Biochemist: The target is a DUF5615 domain-containing protein from Bacteroidota: MKILANENFPKASIQWLRERHVDIISVGEHYSGSKDEEVMNLAIQENRTILTFDRDYGELIFKKGYKPLAGVVYFRWNSFTPEAPGQFIHELLTNADVQLTGNFSVIDENFIIRQRKI

The starting design is a 91-residue minibinder: MLRRLIRRFRRRLRRGDGEDAEEDYRLMMKIMFRISKEIAENAEDESIKLTARLQNRIIRRRAGGNVSVEVVEKLVRFMERLIEEFEEELQ

The two are predicted to dock like this:
Amino acid sequence: MKILANENFPKASIQWLRERHVDIISVGEHYSGSKDEEVMNLAIQENRTILTFDRDYGELIFKKGYKPLAGVVYFRWNSFTPEAPGQFIHELLTNADVQLTGNFSVIDENFIIRQRKI
Amino acid sequence: MLRRLIRRFRRRLRRGDGEDAEEDYRLMMKIMFRISKEIAENAEDESIKLTARLQNRIIRRRAGGNVSVEVVEKLVRFMERLIEEFEEELQ
């Protein structure tokens, strides 16, 4: 599974995932200041699942027609330790019942997972 | 009721921290495993069912290893939220 972490995704989570051999590129490390559309295009080109705290990715998919078929994970969290998003996504990546590819996945503050097909 | 059981068990663990804490954690894991399975089977909302199945598998996997207080408390927090969502569905 190949991951593209949006700029606001916590550095501690990125490091935690890399220590567990997750293939992850960070926008904040290499593409700082990129617009959401540029991040979207990179994810589509490289077939990477996007991790984001930015709700605007839903609009890009469902109103503007972008097709990031590797999936998008949107965290609707307000307060968390810097490692928590990385730890949670790792549970999703290692769980056969959860398919991130092809889905816009919303994880709410109660850890409920809601998915909509892209 | 399930939230009351979890709160009662959690208070017991904090008070009796010393002897055989691992057995108490394993009992809580078994309870959470059963609750997550019941929710996965009985919920009507597909998101609640999916979340319950995820929690059920995480609990099963973690129960096979060393069970620490940090693991149990994290899973209890997830379970409390899932129970809350399921109870709202029954409303």

Where do they meet?

Structural biologist: Binder helices 3 and 4 lie against a target helix carrying Phe88, Glu91 and Leu92, the loop after it, and a strand running from Phe111 to Gln115. The site is hydrophobic in the middle, with charges around the rim. All structures and outcomes here are computed predictions, not laboratory measurements. Each design is compared with the working design, the best so far.

Biochemist: Is the R81T design predicted to be the better binder?

Structural biologist: No, it is predicted to be worse. Binder Arg81, on helix 4, rests against target Asn110. Threonine may be too short to replace it, though the new pose is uncertain.

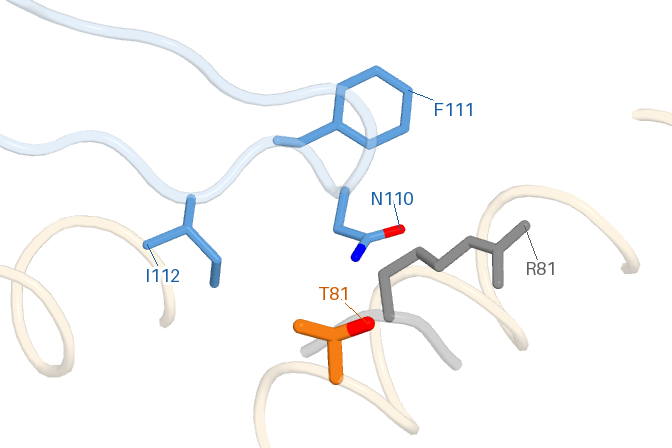
R81T near target Asn110, Phe111 and Ile112, with the old side chain gray, the new one orange and target residues blue. Dashes in these pictures mark polar contacts in a single prediction; the text follows the consensus of the predictions, so the two can differ.

Biochemist: Judge T51Y: does binding drop?

Structural biologist: Yes, predicted binding drops sharply. Binder Thr51, on helix 3, touches target Ile112 and hydrogen-bonds to the Ile113 backbone. Tyrosine probably cannot fit there or put its hydroxyl in the same place.

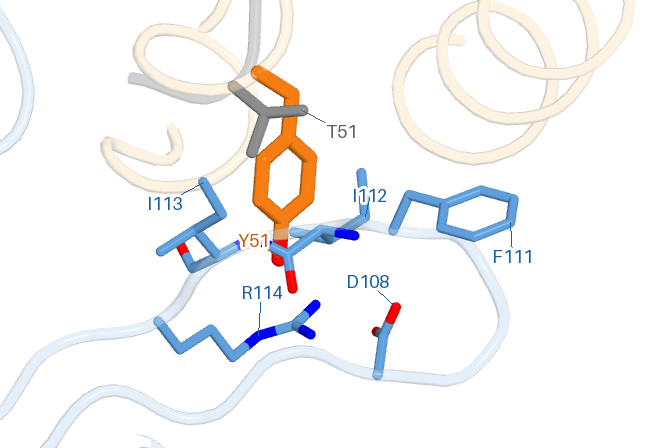
T51Y overlaid on the earlier pose, near target Phe111, Ile112 and Ile113.

Biochemist: How does L54Q affect the favourability of binding?

Structural biologist: It goes down in the prediction. Binder Leu54, on helix 3, sits against target Leu92 and Asn95. A polar amide presumably suits that partly greasy patch less well.

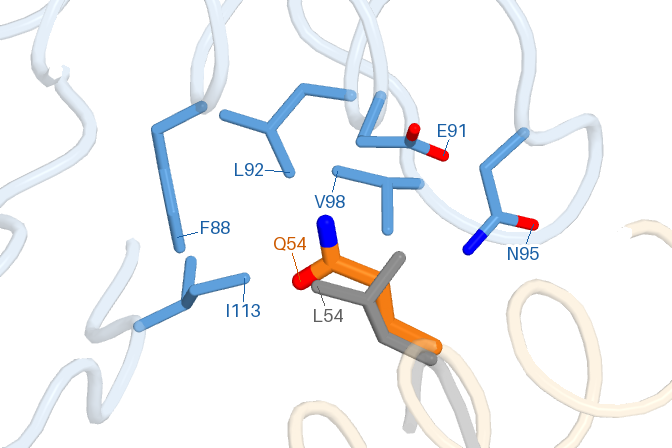
L54Q near target Phe88, Leu92, Asn95 and Ile113.

Biochemist: Should I worry that L50M, R81H and E85R might wreck binding?

Structural biologist: Yes, binding is predicted to worsen greatly. Binder Leu50 lies against target Ile113 and Gln115, while binder Arg81 and Glu85 both meet target Asn110. Glu85 also forms a salt bridge with target Arg114, so reversing its charge could cause repulsion, but no mutation is isolated here.

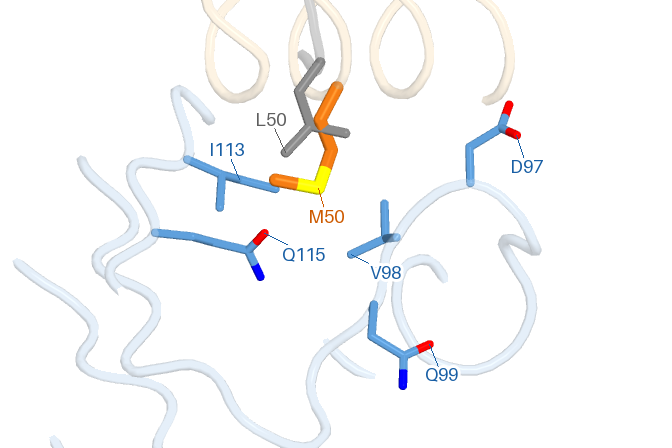
L50M near target Val98, Ile113 and Gln115.

Biochemist: Would you expect R57K with L82Y to loosen the binder's hold?

Structural biologist: Yes, the modelled hold loosens considerably. Binder Arg57 pairs with target Asp97, and binder Leu82 only grazes target Ile112. Lysine keeps the charge with less reach, while tyrosine adds bulk to helix 4. Either could matter.

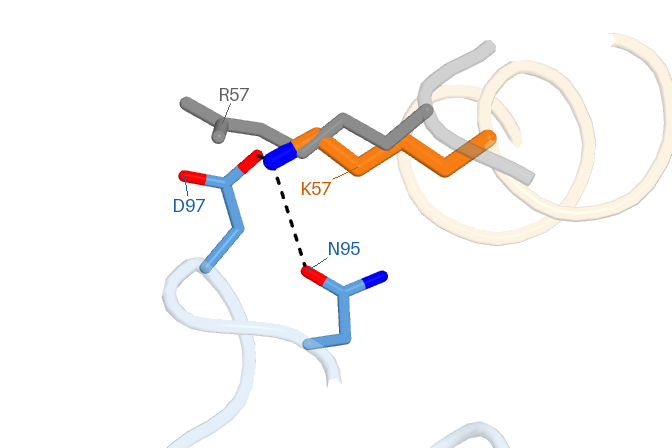
R57K near target Asn95 and Asp97.

Biochemist: Do R53G, R77V and E85R make a better binder?

Structural biologist: No, the prediction is far worse. Binder Arg53 just brushes target Asp97, and binder Arg77 has no lasting target contact. Glycine may destabilize helix 3, and E85R again removes the acidic partner of target Arg114.

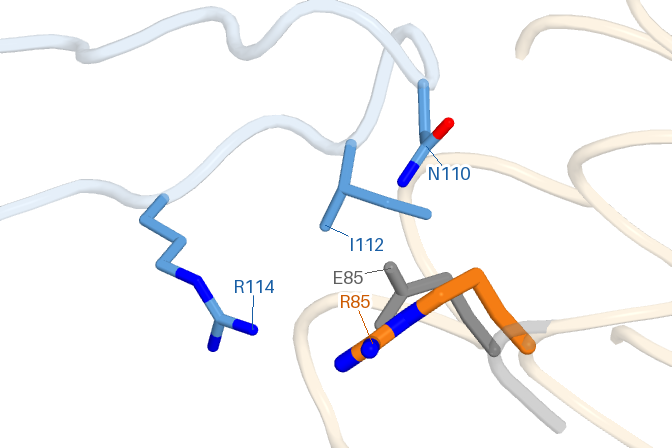
E85R near target Asn110, Ile112 and Arg114.

Biochemist: Does binding drop with R57E, R61E and R77E?

Structural biologist: Yes, it is predicted to drop. Binder Arg57 and Arg61 form salt bridges with target Asp97 and Glu91, respectively. Glutamates would probably be repelled by that acidic rim, though each mutation's share is unknown.

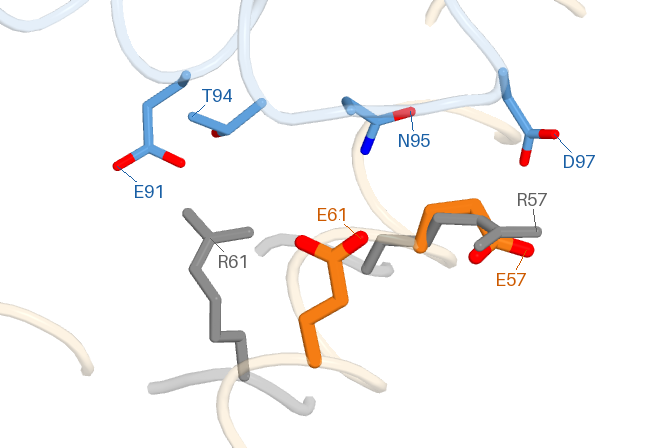
R57E and R61E near target Glu91, Asn95 and Asp97.

Biochemist: What do I58R and R81T do to the favourability of binding?

Structural biologist: The computed favourability falls. Binder Ile58 leans on target Glu91, where arginine could in principle form a salt bridge, but no reliable pose shows one. R81T is already unfavourable alone, so the effect of I58R stays unclear.

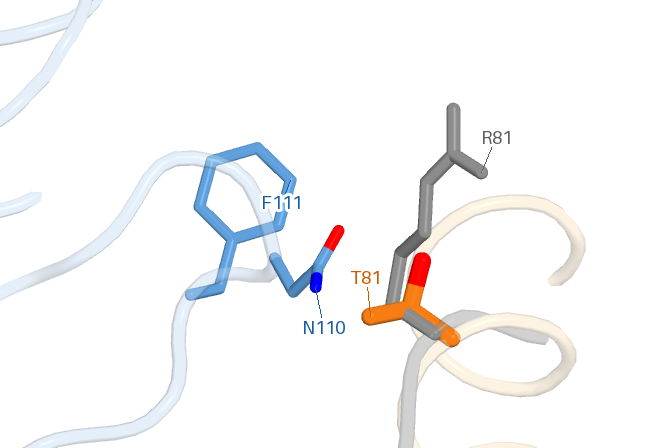
R81T near target Asn110 and Phe111.

Biochemist: Should I be concerned about L54V with E80L?

Structural biologist: No, they are expected to enhance binding, and both enter the working design. Binder Val54 keeps the contact with target Leu92 and trades Asn95 for Ile113, a plausibly better hydrophobic match. Binder position 80 makes no consistent target contact before or after, but it could contribute indirectly.

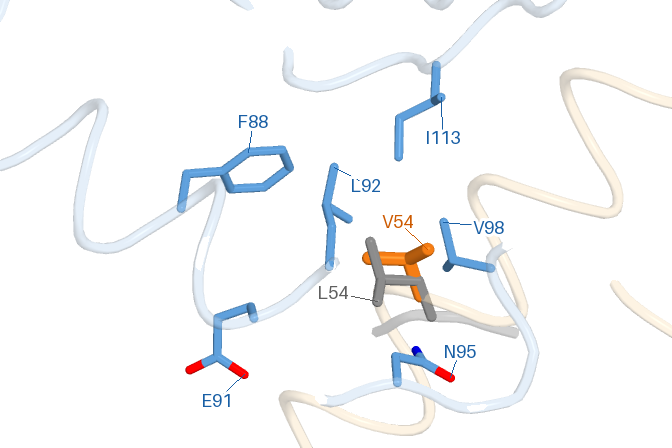
L54V near target Leu92, Asn95 and Ile113.

Biochemist: Would T51L with V54W loosen the hold?

Structural biologist: Yes, the predicted hold is much looser. Leucine cannot make binder Thr51's side-chain hydrogen bond, and tryptophan probably overfills the space where binder Val54 meets target Leu92 and Ile113.

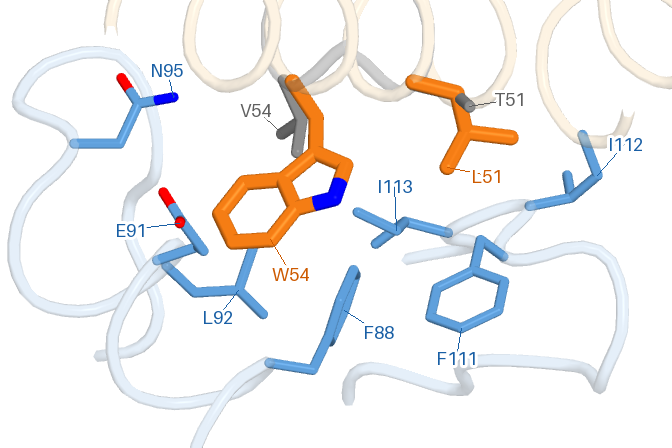
V54W and T51L overlaid on the earlier pose, near target Leu92, Ile112 and Ile113.

Biochemist: Is the design with R57V and R61H the better binder?

Structural biologist: No, it is predicted to be far worse. In the working design, binder Arg57 engages target Asn95 and Asp97, and binder Arg61 engages target Glu91 and Thr94. Shorter, largely uncharged replacements would likely forfeit both salt bridges.

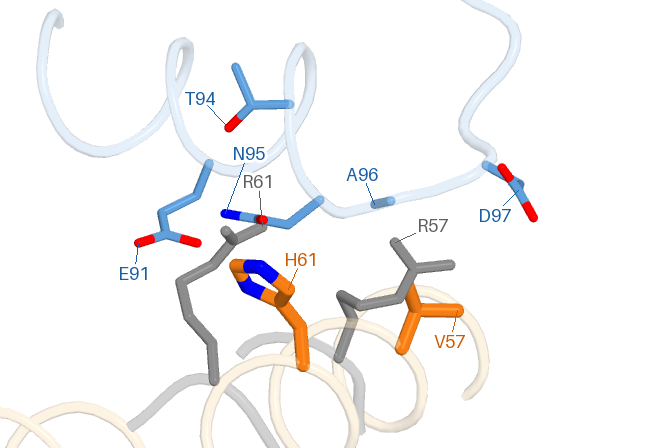
R57V and R61H near target Glu91, Thr94, Asn95 and Asp97.

Biochemist: Judge Q55F: does binding fall?

Structural biologist: No, predicted binding holds about steady, and the mutation is not kept. Neither side chain at this helix 3 position keeps contact with the target, which may explain the indifference. Binder Glu85 comes near the like charge of target Asp108, without an evident net cost.

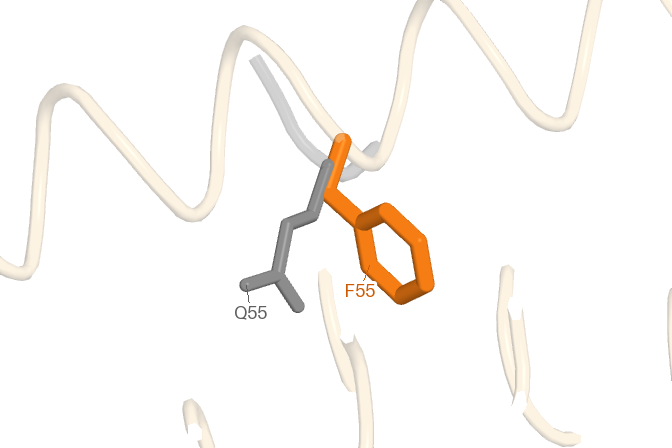
Q55F, with no target residue close enough to be drawn.

Biochemist: How is the favourability of binding affected by L82R?

Structural biologist: It goes down steeply in the prediction. Binder Leu82's faint contact with target Ile112 doesn't explain so large an effect. Perhaps the leucine supports the binder's own core, where a charge would be disruptive.

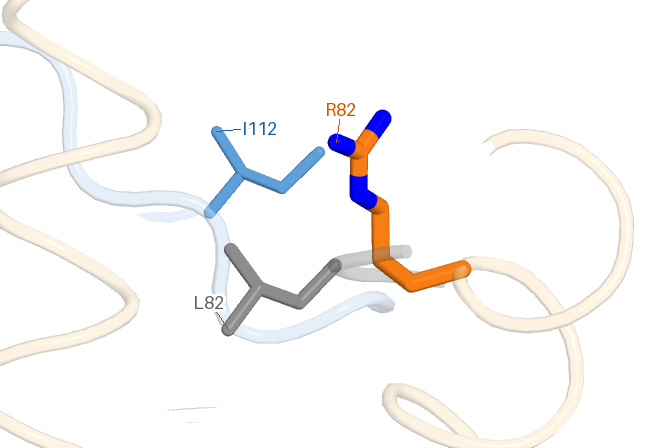
L82R near target Ile112.

Biochemist: Should I worry about T51I, R57N and F78N?

Structural biologist: Yes, binding is predicted to suffer badly. Isoleucine lacks binder Thr51's hydroxyl, Asn57 lacks the charge to pair with target Asp97, and F78N removes a ring lying against target Phe111. Any of these could contribute.

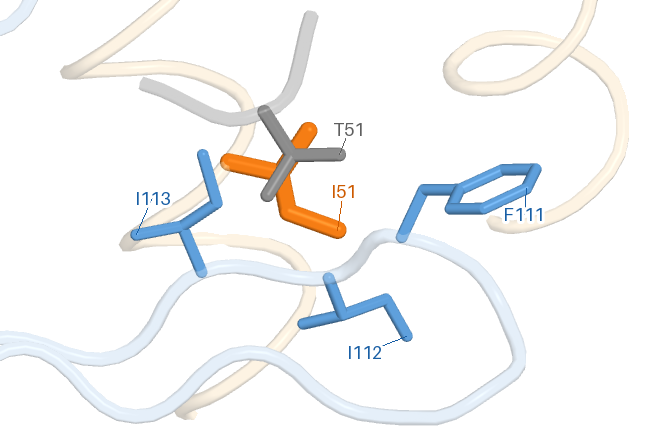
T51I near target Phe111, Ile112 and Ile113.

Biochemist: Would you expect L50K, R53N and L82E to weaken the grip?

Structural biologist: Yes, the modelled grip weakens greatly. Charges replace two binder leucines, Leu50 against target Ile113 and Gln115, and Leu82 near target Ile112. That seems costlier than altering binder Arg53, which only skims target Asn95 and Asp97, but the effects aren't separated.

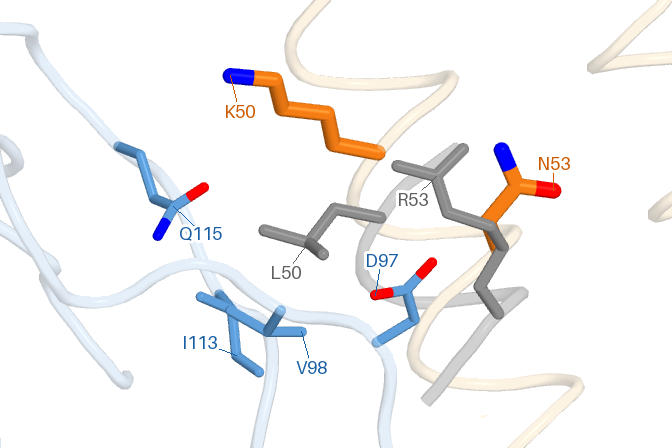
L50K and R53N near target Asp97, Ile113 and Gln115.

Biochemist: Does R81E with L82T give a better binder?

Structural biologist: No, it is predicted to be much worse. Binder Arg81 hydrogen-bonds to target Asn110 in the working design. Glutamate may lose that bond, while threonine takes hydrophobic bulk from binder position 82.

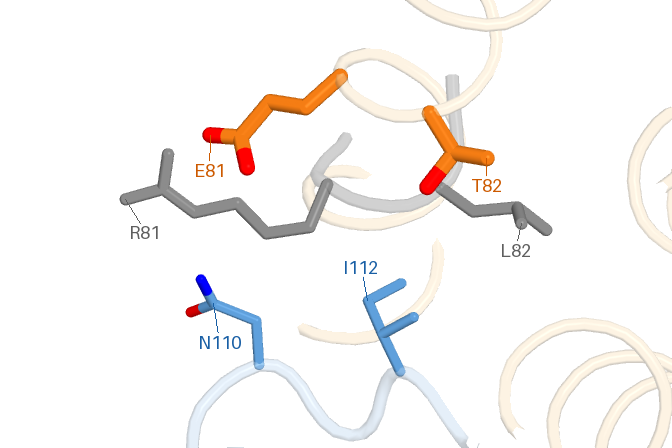
R81E and L82T overlaid on the earlier pose, near target Asn110 and Ile112.

Biochemist: Judge S47K, R81H and L82Y: does binding drop?

Structural biologist: Yes, computed binding drops heavily. Binder Ser47, on helix 3, touches target Arg114, which could repel lysine. The other mutations again disturb the binder beside target Asn110 and Ile112, so the cause is unresolved.

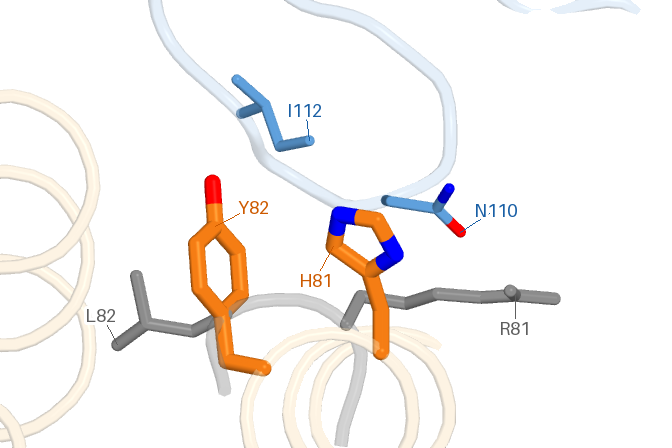
R81H and L82Y near target Asn110 and Ile112.

Biochemist: How does F78R affect the favourability of binding?

Structural biologist: It goes up greatly in the prediction, and the mutation joins the working design. Binder Phe78, on helix 4, touches target Phe111. Arginine keeps that contact, reaches target Phe88 and forms a salt bridge with Glu91, apparently putting both its long stem and charged tip to use.

Elsewhere, binder Val54 trades target Leu92 for Ala96, and binder Ile58 gains target Asn95 and Ala96. Binder Arg57 and Arg61 let go of target Asn95 and Thr94, respectively.

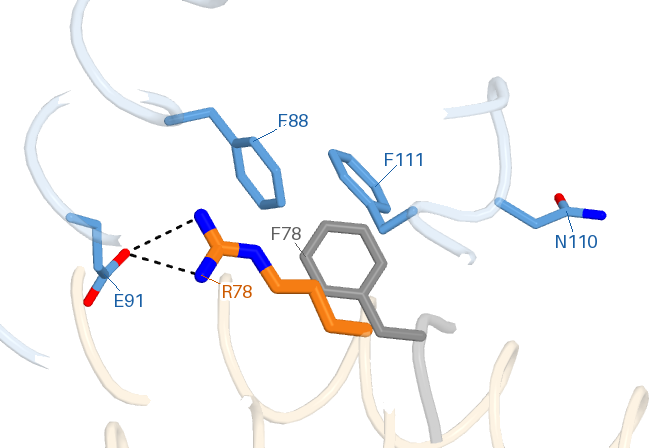
F78R near target Phe88, Glu91 and Phe111.

Biochemist: Should I worry that S47D, S68I and R78A might wreck binding?

Structural biologist: No, they are predicted to enhance it, and all three are kept. Binder Asp47 still touches target Arg114, now with a complementary charge, and adds a hydrogen bond to the Gln115 backbone. Binder Ala78 retains target Phe111 but loses Phe88 and Glu91, so that salt bridge appears dispensable here. Binder position 68, in a loop, has no stable target contact either way.

The pose also shifts. Binder Leu50 gains target Val98, binder Arg53 settles against target Asp97, and binder Val54 returns from target Ala96 to Leu92, while binder Ile58 leaves target Asn95 and Ala96. No single mutation can take the credit.

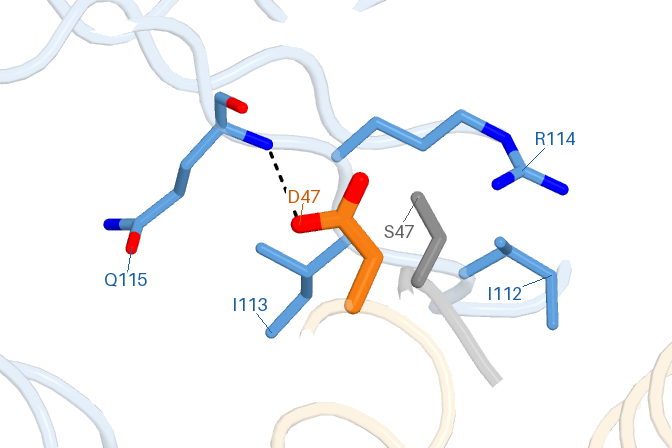
S47D near target Ile113, Arg114 and Gln115.

Biochemist: Which design is best overall?

Structural biologist: That one, carrying S47D, L54V, S68I, F78A and E80L relative to the start. It is predicted to bind far better than the starting design, with a confidently modelled interface: MLRRLIRRFRRRLRRGDGEDAEEDYRLMMKIMFRISKEIAENAEDEDIKLTARVQNRIIRRRAGGNVIVEVVEKLVRAMLRLIEEFEEELQ

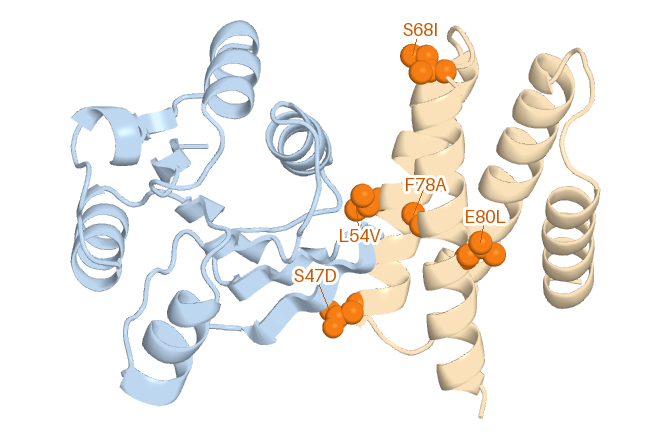
The final complex, with the target pale blue, the binder pale orange and side chains that differ from the start as orange spheres.

Biochemist: So what does this target want from a binder?

Structural biologist: The predictions favor a compact centre on helix 3. Binder Thr51 hydrogen-bonds to the target's Ile113 backbone, while the aliphatic binder residues Leu50, Val54 and Ile58 together cover target Phe88, Leu92, Val98 and Ile113.

Around that centre, they favor complementary charges: binder Arg61 against target Glu91, binder Arg81 against target Asp108, and binder Asp47 and Glu85 beside target Arg114. Binder Arg57 supplies a long hydrogen-bond donor, ending up at target Thr94. At binder position 78, facing target Phe111, arginine does much better than phenylalanine, and alanine serves in the shifted pose with its companion mutations.

They disfavor bulk at binder position 51, glutamine at 54, threonine at 81 and arginine at 82, where leucine is best retained. A large ring at 54 and the loss or reversal of rim charges also look worth avoiding, though that evidence comes mostly from combined mutations. None of the losing designs has a dependable pose, so the reasons for their losses remain inferences.